# Side-chain preferences of an antibody modelled against Gar1

A phenylalanine on a strand of Gar1, with an aspartate and a glutamate nearby, marked a binding site that combined hydrophobic and acidic surface. The target was the H/ACA RNA-protein complex protein Gar1 from the TACK group of archaea, and the binder was an antibody Fv. All structures and outcomes described here were computed, and none was measured in an assay.

Target sequence: MRKIGRVIHITPSGKALIKAEKAPKIGSTVMNETKKRVGKVFDVFGPTVSPYVEVDVKTVDPESLVNMFLYLPSSHKRIKRSRRKK

Starting antibody: VH: EVQLVESGGGLVQPGRSLRLSCTASGFTFSDSYMSWVRQAPGKGLEWVAEIRNKVGNYHTEYAESVKGRFTISRDDSKSIVYLQMNSLRTEDTALYYCTRMNRFIDPPLGYTIRNMDVWGKGTTVTVSS VL: DIQMTQSPSSVSASVGDRVTITCRASQSISYDLNWYQQKPGKAPKLLIYAASTLQSGVPSRFSGSGSGTDFTLTISSLQPEDFASYFCQQYDSRSWTFGGGTKVEME

Folding the sequences together gives this model.
């Protein structure tokens, strides 16, 4: 997992705001430290160095994420290689 | 001072292609997000497409009605945003506006804000036989 | 996509009247709503953002209220320059959705 940054604020619409080191790809899956999916990257904006990242939070109470670090998954190749045949 | 000027509209037959351009001046274009909004004659506003800047990895979004047929792009060195329109249909007939998307945090309320704060005059696209 | 239902589609009013326009979202959009004014033959102009915050230069007779799914634009005392079409727009999703518009015309 690659760290995005720490949640600094929850917007009134329930999106988590992060000040990141590098801009993640919009639409990327976002996870907590236990690898549970919490949402997706909604938008990236602000300064080139340390951009703001908004996460659209779906599966947890957004307020529970304040001050928590959020993460991107490993590569898609690793995810595909771990898939089991049905 | 702050201006968006659209061009490239015209009369075309269904199935043909057309490329719209929007030239920006009076602001730092490379810092802005840009979009296209259209208005069919006597109708309301319909968002068409948007493109982020370098910070947003030039991410694009499209309305379902145009996905796969239209492509938004930008040239930051020339301060131009483009809309390539392929496989045009009669229902694409409209006045096409270029817009600047404003994106910021409202510190007192903690809101993240998105709106279209600058609009051009539009360029007319007519698709008919 | 989030649907925005705007009503009424038109209203006939006189100078000095109080005009109220409503906009309803198909799901909660919190405060993520803009209002635009479009005068005949002109491009739209931002009036209100974040449901209730007036854009710089907008007269105080314009006000916005609401949150969640139900929003209202009010013109407290209609002026001659206010005869125009008004559109709401949500920005809670990455796709933008406008309401169908309300035409305010002279009685």
């Amino acid at each position: 997992m690659r760290k995005i940054g720490r949640v600094i604020h929850i917007t009134p619409s329930g999106k988590a705001l992060i000040k990141a080191e590098k801009a993640p790809k919009i639409g990327s899956t976002v996870m907590n430290e236990t690898k549970k999916r919490v949402g997706k990257v909604f938008d990236v904006f602000g300064p080139t160095v340390s951009p703001y990242v908004e996460v659209d939070v779906k599966t947890v109470d957004p307020e529970s994420l304040v001050n928590m670090f959020l993460y991107l998954p490993s590569s898609h190749k690793r995810i595909k290689r771990s898939r089991r045949k049905k | 001072e702050v201006q968006l000027v659209e061009s490239g509209g015209g009369l075309v037959q269904p199935g043909r292609s057309l490329r719209l351009s929007c030239t920006a001046s009076g602001f730092t274009f490379s810092d802005s997000y840009m979009s296209w909004v259209r208005q069919a004659p006597g109708k309301g506003l319909e968002w068409v497409a948007e493109i982020r800047n370098k910070v947003g990895n030039y991410h694009t979004e499209y309305a379902e009605s145009v996905k796969g047929r239209f492509t938004i792009s930008r040239d930051d060195s020339k301060s131009i945003v483009y809309l390539q329109m392929n496989s045009l249909r009669t229902e694409d007939t409209a006045l096409y506006y270029c817009t600047r998307m404003n994106r910021f945090i409202d510190p007192p309320l903690g809101y993240t804000i998105r709106n279209m704060d600058v609009w051009g005059k539009g360029t007319t696209v007519t698709v008919s036989s | 996509d989030i649907q925005m239902t705007q009503s009424p589609s038109s209203v006939s009013a006189s100078v000095g009247d109080r005009v109220t326009i409503t906009c309803r979202a198909s799901q909660s959009i919190s405060y993520d709503l803009n209002w635009y004014q479009q005068k005949p033959g002109k491009a739209p102009k931002l009036l209100i953002y974040a449901a209730s915050t007036l854009q710089s230069g907008v007269p105080s007779r314009f006000s916005g209220s609401g949150s969640g799914t139900d929003f209202t634009l009010t013109i407290s005392s209609l002026q001659p320059e206010d005869f125009a079409s008004y559109f709401c727009q949500q920005y809670d999703s990455r796709s933008w959705t406008f309401g169908g518009g309300t035409k305010v015309e002279m009685e």

Numbering is sequential along each chain. Antibody residues are marked heavy-chain or light-chain, and unmarked residues belong to Gar1. Each candidate was compared with the parent, the best design up to that point, and its edits were carried forward only where stated.

## The strand surface around Asp43 and Phe45

Editing heavy-chain Tyr33 to Arg, in CDR-H1, left the ranking about the same. The tyrosine had hydrogen-bonded to the backbone of Val44, whereas the arginine formed a salt bridge with Asp43. One polar interaction apparently replaced another of similar value.

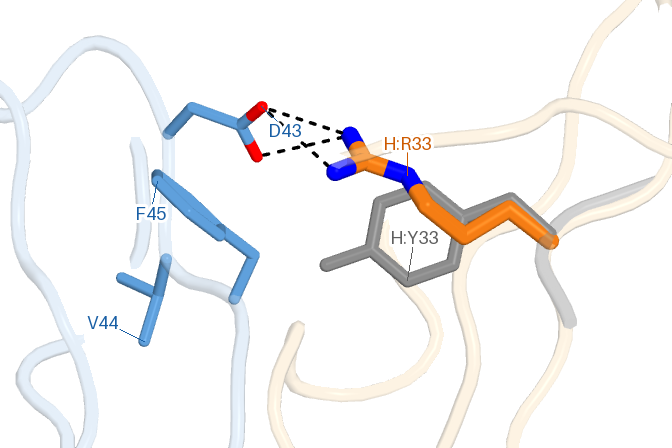
Heavy-chain Tyr33 to Arg, with the old side chain in gray, the new one in orange, and target Asp43, Val44 and Phe45 in blue. Only one of the repeated predictions is pictured each time, with dashes for its possible hydrogen bonds; the text counts only contacts that most of the models share.

The next candidate combined heavy-chain Arg52 to Lys, heavy-chain Ile105 to Phe and light-chain Asp92 to Phe. It was a better predicted binder and became the parent. The lysine, in CDR-H2, preserved the contact with Ile26 and the salt bridge to Asp43. In CDR-H3, the phenylalanine reached His9 and Leu17 as well as Phe45 and Tyr52, which the isoleucine had touched. In CDR-L3, light-chain Phe92 gave up a salt bridge with Lys15, kept its backbone hydrogen bond to that residue and rested against Ser13. Broader packing plausibly helped, although this candidate alone could not apportion the credit.

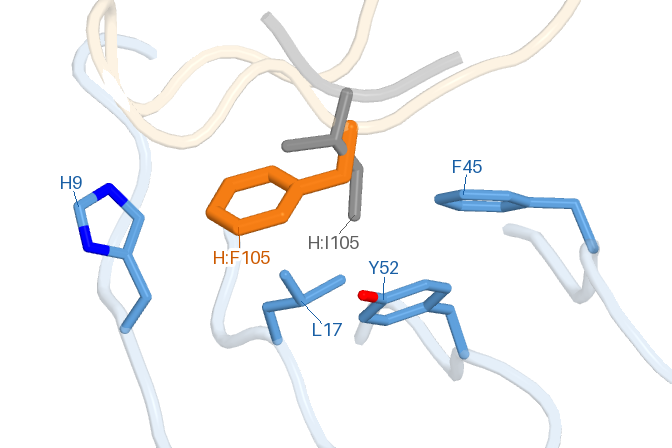
Heavy-chain Ile105 to Phe, beside target His9, Leu17, Phe45 and Tyr52.

With heavy-chain Gly56 to Tyr and light-chain Asp32 to Leu, the design ranked far worse. The glycine had only grazed Ile26 and Val44, and the aspartate Ser13 and Lys15. The candidate could not be placed reliably on Gar1, so crowding by the tyrosine or loss of charge near Lys15 remained conjecture.

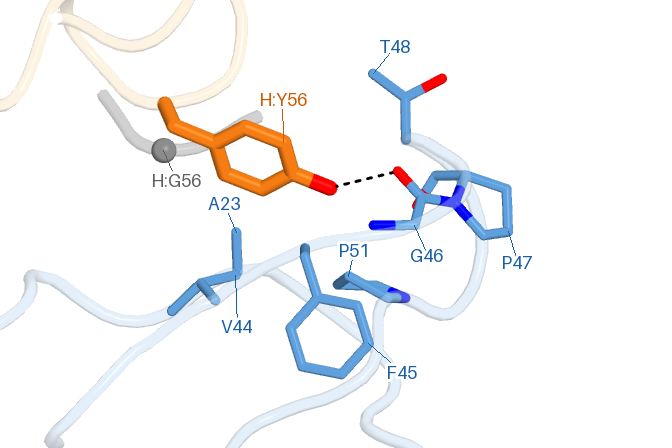
Heavy-chain Gly56 to Tyr, with target Ala23, Val44 through Thr48, and Pro51.

## The region from His9 to Leu17 and the light-chain contacts

Heavy-chain Gly110 to Ile, together with light-chain Ser30 to Thr, was expected to reduce affinity. The glycine's backbone hydrogen bond to His9 gave way to simple packing. The threonine still touched Ser13 but lacked the serine's hydrogen bond to the Pro12 backbone. Branched side chains may have disturbed the geometry that these bonds required.

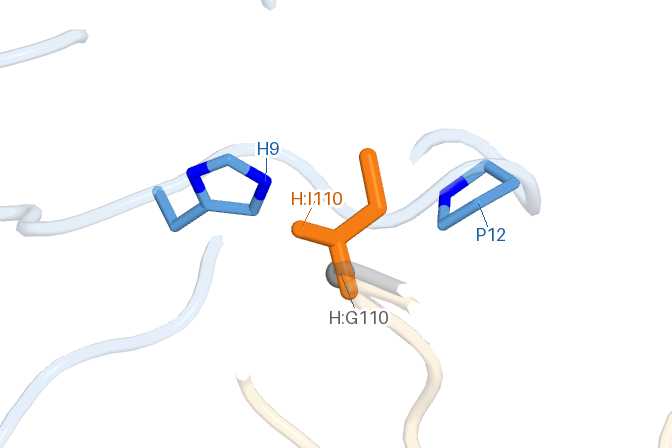
Heavy-chain Gly110 to Ile, near target His9 and Pro12.

A candidate carrying heavy-chain Phe105 to Arg, light-chain Phe92 to Trp and light-chain Ser93 to Gly was a much poorer predicted binder. No dependable model of the complex emerged. Arginine would bring charge to the largely hydrophobic patch around Leu17 and Phe45, while tryptophan and glycine could reshape CDR-L3, so any of the edits might have contributed.

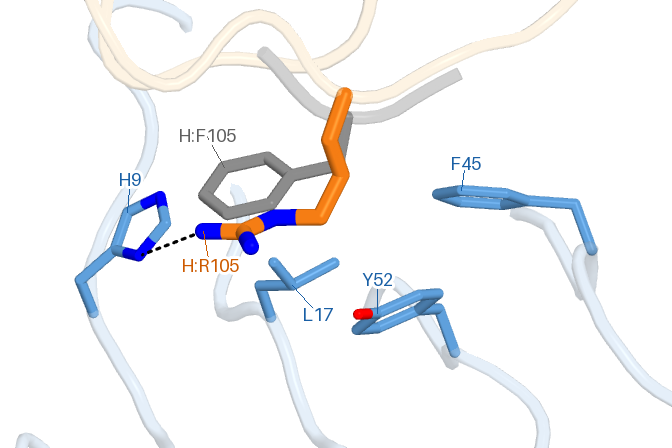
Heavy-chain Phe105 to Arg, with target His9, Leu17, Phe45 and Tyr52.

Returning light-chain Phe92 to Asp, on its own, was expected to hurt. The aspartate lost the Ser13 packing and the backbone hydrogen bond to Lys15, and it did not recover its earlier salt bridge. This supported a share for light-chain Phe92 in the earlier gain.

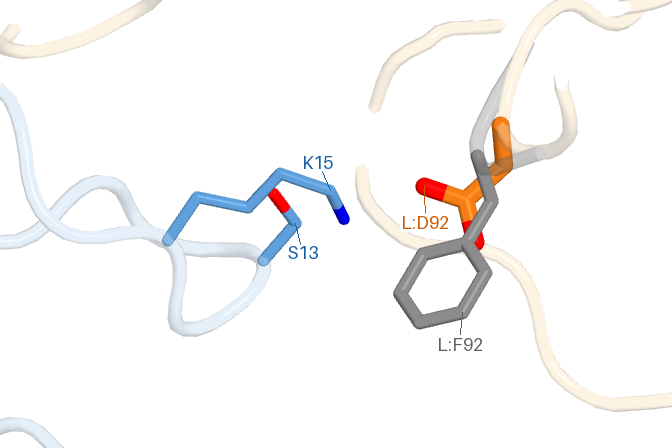
Light-chain Phe92 to Asp, beside target Ser13 and Lys15.

Combining heavy-chain Asn57 to Trp, heavy-chain Phe105 to Leu and light-chain Phe92 to Thr made little difference to predicted binding. The tryptophan kept the asparagine's hydrogen bond to the Pro24 backbone, added another to the Ala23 backbone and lay against Pro24 and Lys25. Meanwhile, the leucine no longer reached His9, nor the threonine Ser13. Gains and losses may have cancelled.

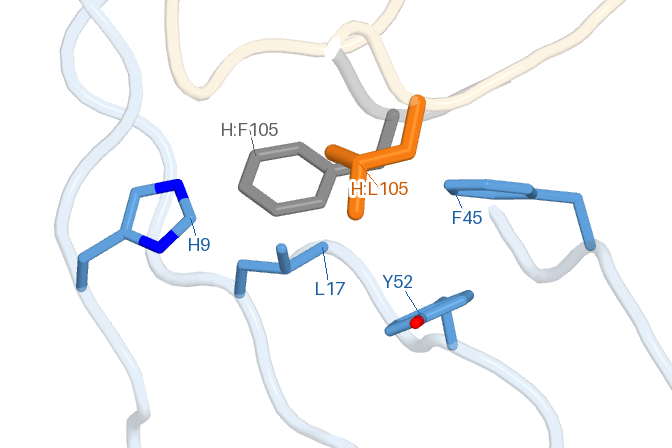
Heavy-chain Phe105 to Leu, with target His9, Leu17, Phe45 and Tyr52.

Light-chain Asp32 to Leu and light-chain Phe92 to Leu were together expected to reduce affinity sharply. The antibody had no well-defined placement from which to read contacts. Both candidates containing light-chain Leu32 had fared this way, which cast suspicion on removing the aspartate near Lys15, although neither isolated that edit.

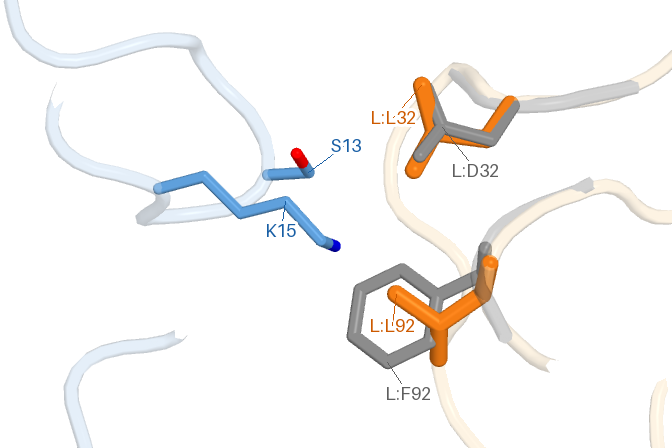
Light-chain Phe92 to Leu and Asp32 to Leu, overlaid on the parent's pose beside target Ser13 and Lys15.

Light-chain Phe92 to Ile ranked about level with the parent. Isoleucine retained both the Ser13 packing and the backbone hydrogen bond to Lys15, suggesting that a hydrophobic side chain could serve here without an aromatic ring.

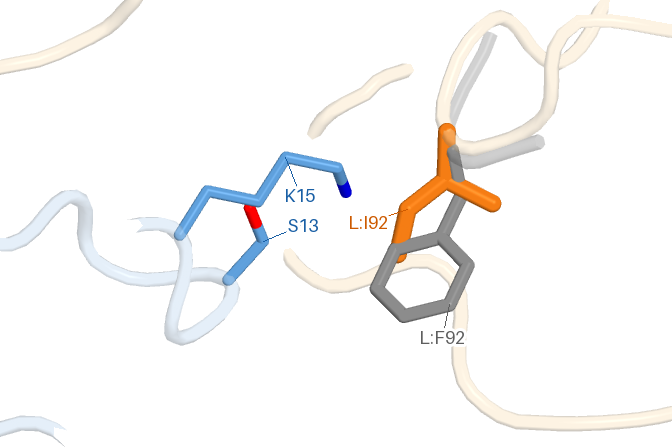
Light-chain Phe92 to Ile, beside target Ser13 and Lys15.

When light-chain Phe92 to Asp was paired with light-chain Arg94 to Lys, the modelled interface deteriorated. Neither new residue held a persistent contact with Gar1, whereas the arginine had lain against Ile26 and Phe42. Because the aspartate alone had already ranked worse, the cost of the lysine was unclear.

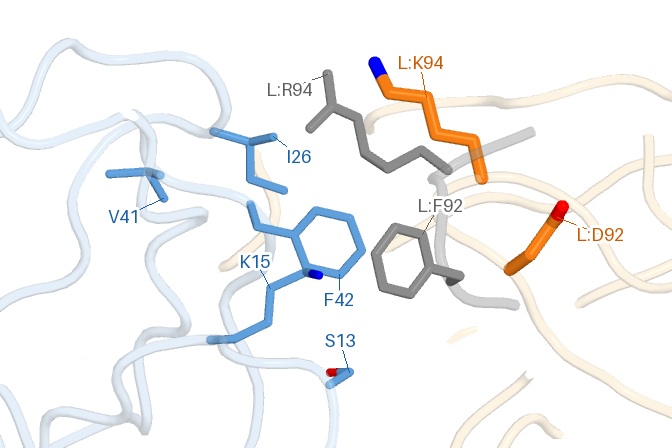
Light-chain Arg94 to Lys and Phe92 to Asp, with target Ser13, Lys15, Ile26, Val41 and Phe42.

## The acidic patch at Asp43 and Glu54

Restoring heavy-chain Lys52 to Arg was expected to enhance affinity, and the edit was kept. Both residues touched Ile26 and formed a salt bridge with Asp43, so the contacts did not explain the difference. Arginine's broad, flat guanidinium group may pair more favorably with the carboxylate.

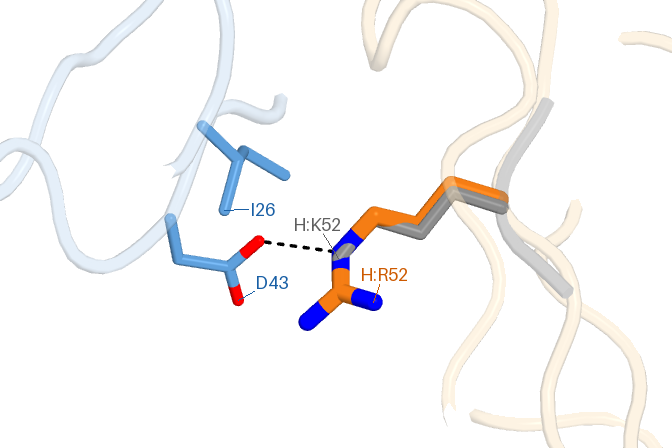
Heavy-chain Lys52 to Arg, beside target Ile26 and Asp43.

The heavy-chain edits Tyr33 to Trp, Tyr111 to Phe and Arg114 to Phe gave a poorer predicted binder. The tryptophan contacted Asp43 and Phe45 but lost the hydrogen bond to the Val44 backbone, while heavy-chain Phe111 stayed against Pro12. Replacing the arginine removed its Phe42 contact and its salt bridges with Asp43 and Glu54. The polar losses probably outweighed a salt bridge gained between heavy-chain Arg103 and Glu54.

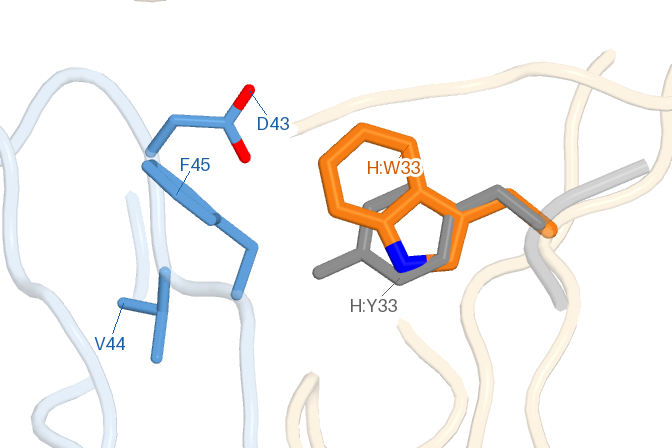
Heavy-chain Tyr33 to Trp, with target Asp43, Val44 and Phe45.

Heavy-chain Tyr33 to Arg, tried on this parent, again left predicted binding essentially unchanged. The arginine exchanged the Val44 hydrogen bond and Phe45 packing for a salt bridge with Asp43. Heavy-chain Arg103 gained a bridge to Glu54, but heavy-chain Arg114 lost its bridges to both acids, as though the arginines were competing for partners.

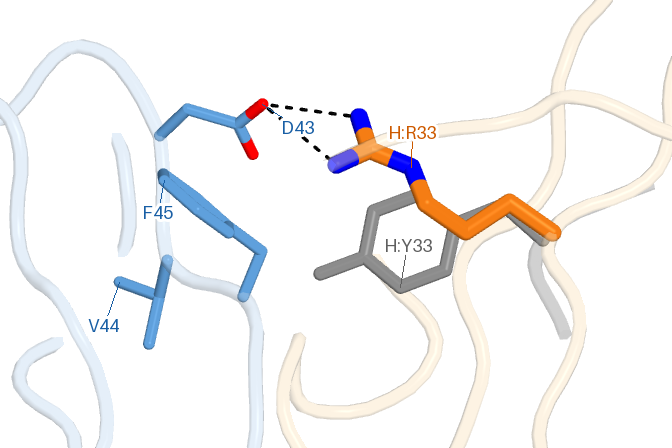
Heavy-chain Tyr33 to Arg, beside target Asp43, Val44 and Phe45.

With light-chain Trp96 to Leu, the candidate ranked better and became the parent. Neither side chain made lasting contact with Gar1, so the effect was presumably indirect, perhaps through packing among the antibody's loops. Heavy-chain Arg103 gained a salt bridge with Glu54, while heavy-chain Arg52 lost its Ile26 contact and heavy-chain Arg114 its contacts with Phe42 and Asp43. These shifts offered no clear explanation.

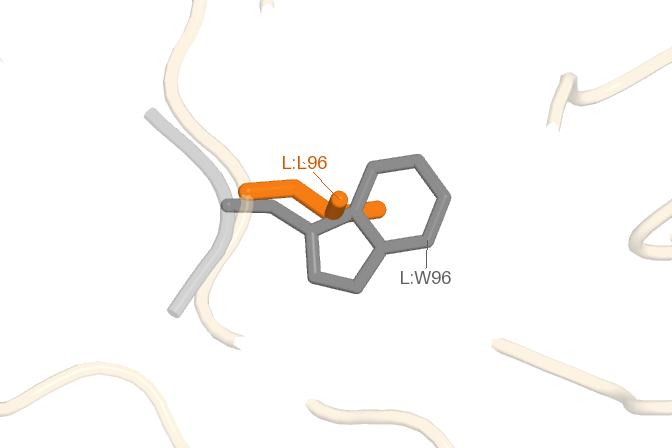
Light-chain Trp96 to Leu, with no target residue close enough to be drawn.

## The heavy-chain loops across His9 and Phe45

After the heavy-chain edits Gly110 to His and Thr112 to His, the modelled interface deteriorated markedly. Heavy-chain His110 touched His9 without the glycine's backbone hydrogen bond, as isoleucine had done. Heavy-chain His112 kept the hydrogen bond to Glu54 but traded Leu17 and Phe45 for Phe42. This stretch of CDR-H3 appeared to suit small residues.

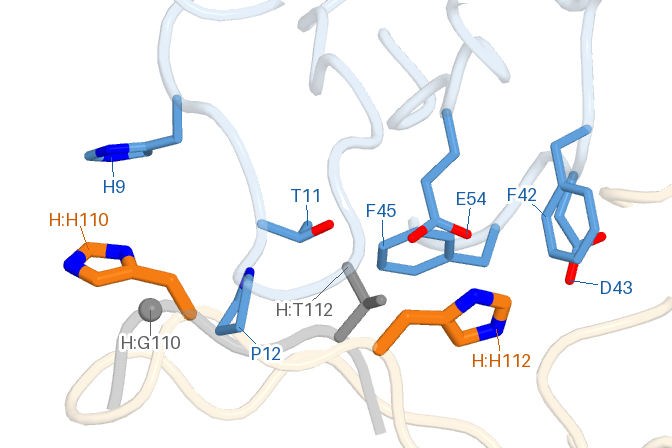
Heavy-chain Thr112 to His and Gly110 to His, with target residues including His9, Phe42, Phe45 and Glu54.

Another candidate joined the heavy-chain edits Val55 to Trp, Arg103 to Met and Gly110 to His, and it ranked far worse. The valine had touched Val44, Phe45 and Thr48, of which the tryptophan kept only Thr48. Methionine preserved the arginine's packing but, being uncharged, could not form its salt bridges with Asp43 and Glu54. The backbone bond to His9 disappeared again, and each loss was a plausible contributor.

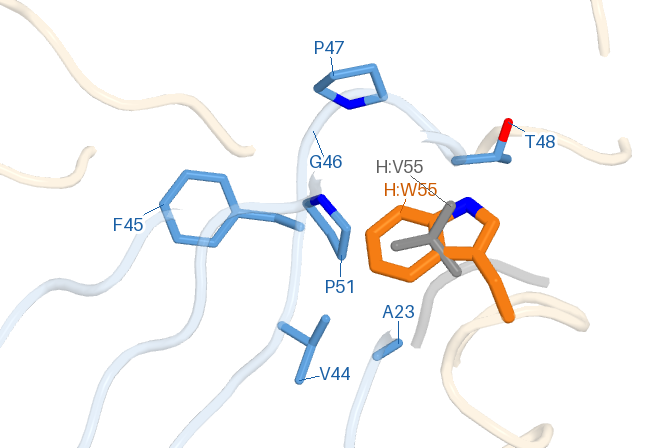
Heavy-chain Val55 to Trp, with target Ala23, Val44 through Thr48, and Pro51.

The single edit of heavy-chain Phe105 to Pro was expected to hurt. Proline still met Phe45 and Tyr52 but fell short of His9 and Leu17. Reduced coverage of this patch was a likely cause, although proline could also have constrained the loop.

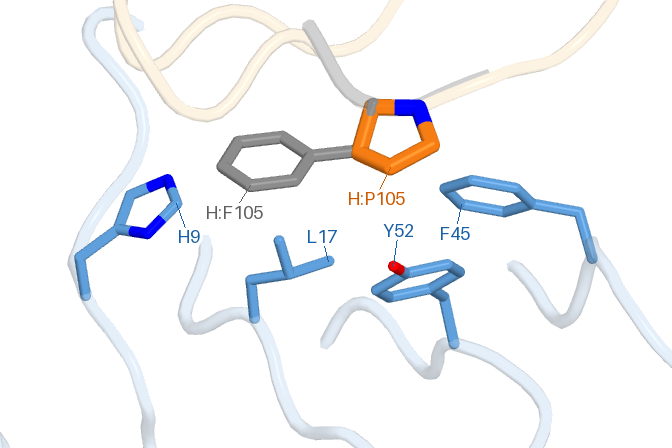
Heavy-chain Phe105 to Pro, beside target His9, Leu17, Phe45 and Tyr52.

With heavy-chain Tyr33 to Arg and heavy-chain Tyr111 to Leu, the modelled interface improved, and both edits were kept. This time the arginine formed the Asp43 salt bridge while also retaining the hydrogen bond to the Val44 backbone, and the leucine maintained the Pro12 contact. Elsewhere, heavy-chain Arg52 regained Ile26 and heavy-chain Val55 reached Pro51, while light-chain Ser30 lost its bond to the Pro12 backbone. Since the arginine alone had been neutral in earlier parents, the gain could have come from the leucine, the arginine in its altered surroundings, or both.

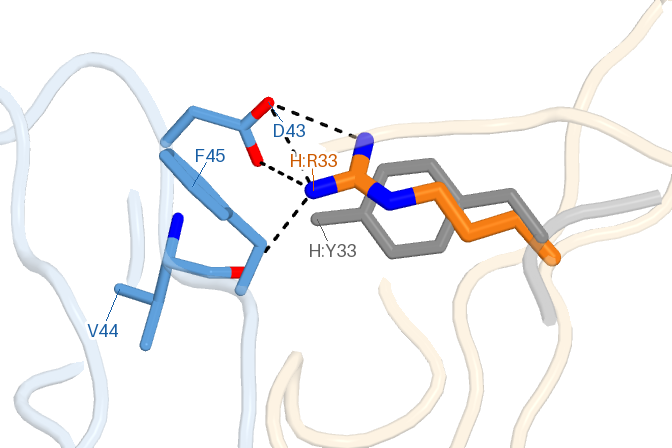
Heavy-chain Tyr33 to Arg, with target Asp43, Val44 and Phe45.

## The whole interface

That candidate was the best overall and a far better predicted binder than the start. It differed from the starting antibody by heavy-chain Arg33, Phe105 and Leu111 and light-chain Phe92 and Leu96, and its interface was modelled with confidence.

Final antibody: VH: EVQLVESGGGLVQPGRSLRLSCTASGFTFSDSRMSWVRQAPGKGLEWVAEIRNKVGNYHTEYAESVKGRFTISRDDSKSIVYLQMNSLRTEDTALYYCTRMNRFFDPPLGLTIRNMDVWGKGTTVTVSS VL: DIQMTQSPSSVSASVGDRVTITCRASQSISYDLNWYQQKPGKAPKLLIYAASTLQSGVPSRFSGSGSGTDFTLTISSLQPEDFASYFCQQYFSRSLTFGGGTKVEME

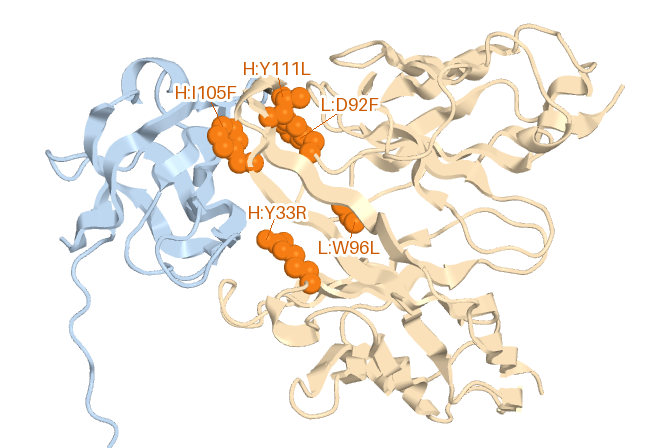
The final complex, with Gar1 in pale blue, the antibody in pale orange and the side chains that differ from the start as orange spheres.

The predictions favored positive charge at the acidic patch, with heavy-chain Arg33, Arg52 and Arg103 meeting Asp43, and the last also meeting Glu54. Arginine outranked lysine at heavy-chain position 52. Around this patch they favored hydrophobic packing: heavy-chain Phe105 across His9, Leu17 and Tyr52, and phenylalanine or isoleucine at light-chain position 92 against Ser13. Away from direct contact, leucine was preferred to tryptophan at light-chain position 96.

Evidence from combined edits, which was less certain, favored keeping heavy-chain Gly110 for its backbone bond to His9, compact heavy-chain Val55 and Thr112 against Phe45, and light-chain Arg94 along Ile26 and Phe42. The clearest choices to avoid were aspartate at light-chain position 92 and proline at heavy-chain position 105. Candidates also ranked worse when they added bulk at heavy-chain Gly56 or Gly110, put charge at heavy-chain position 105, or removed it from light-chain Asp32 or from heavy-chain Arg103 or Arg114.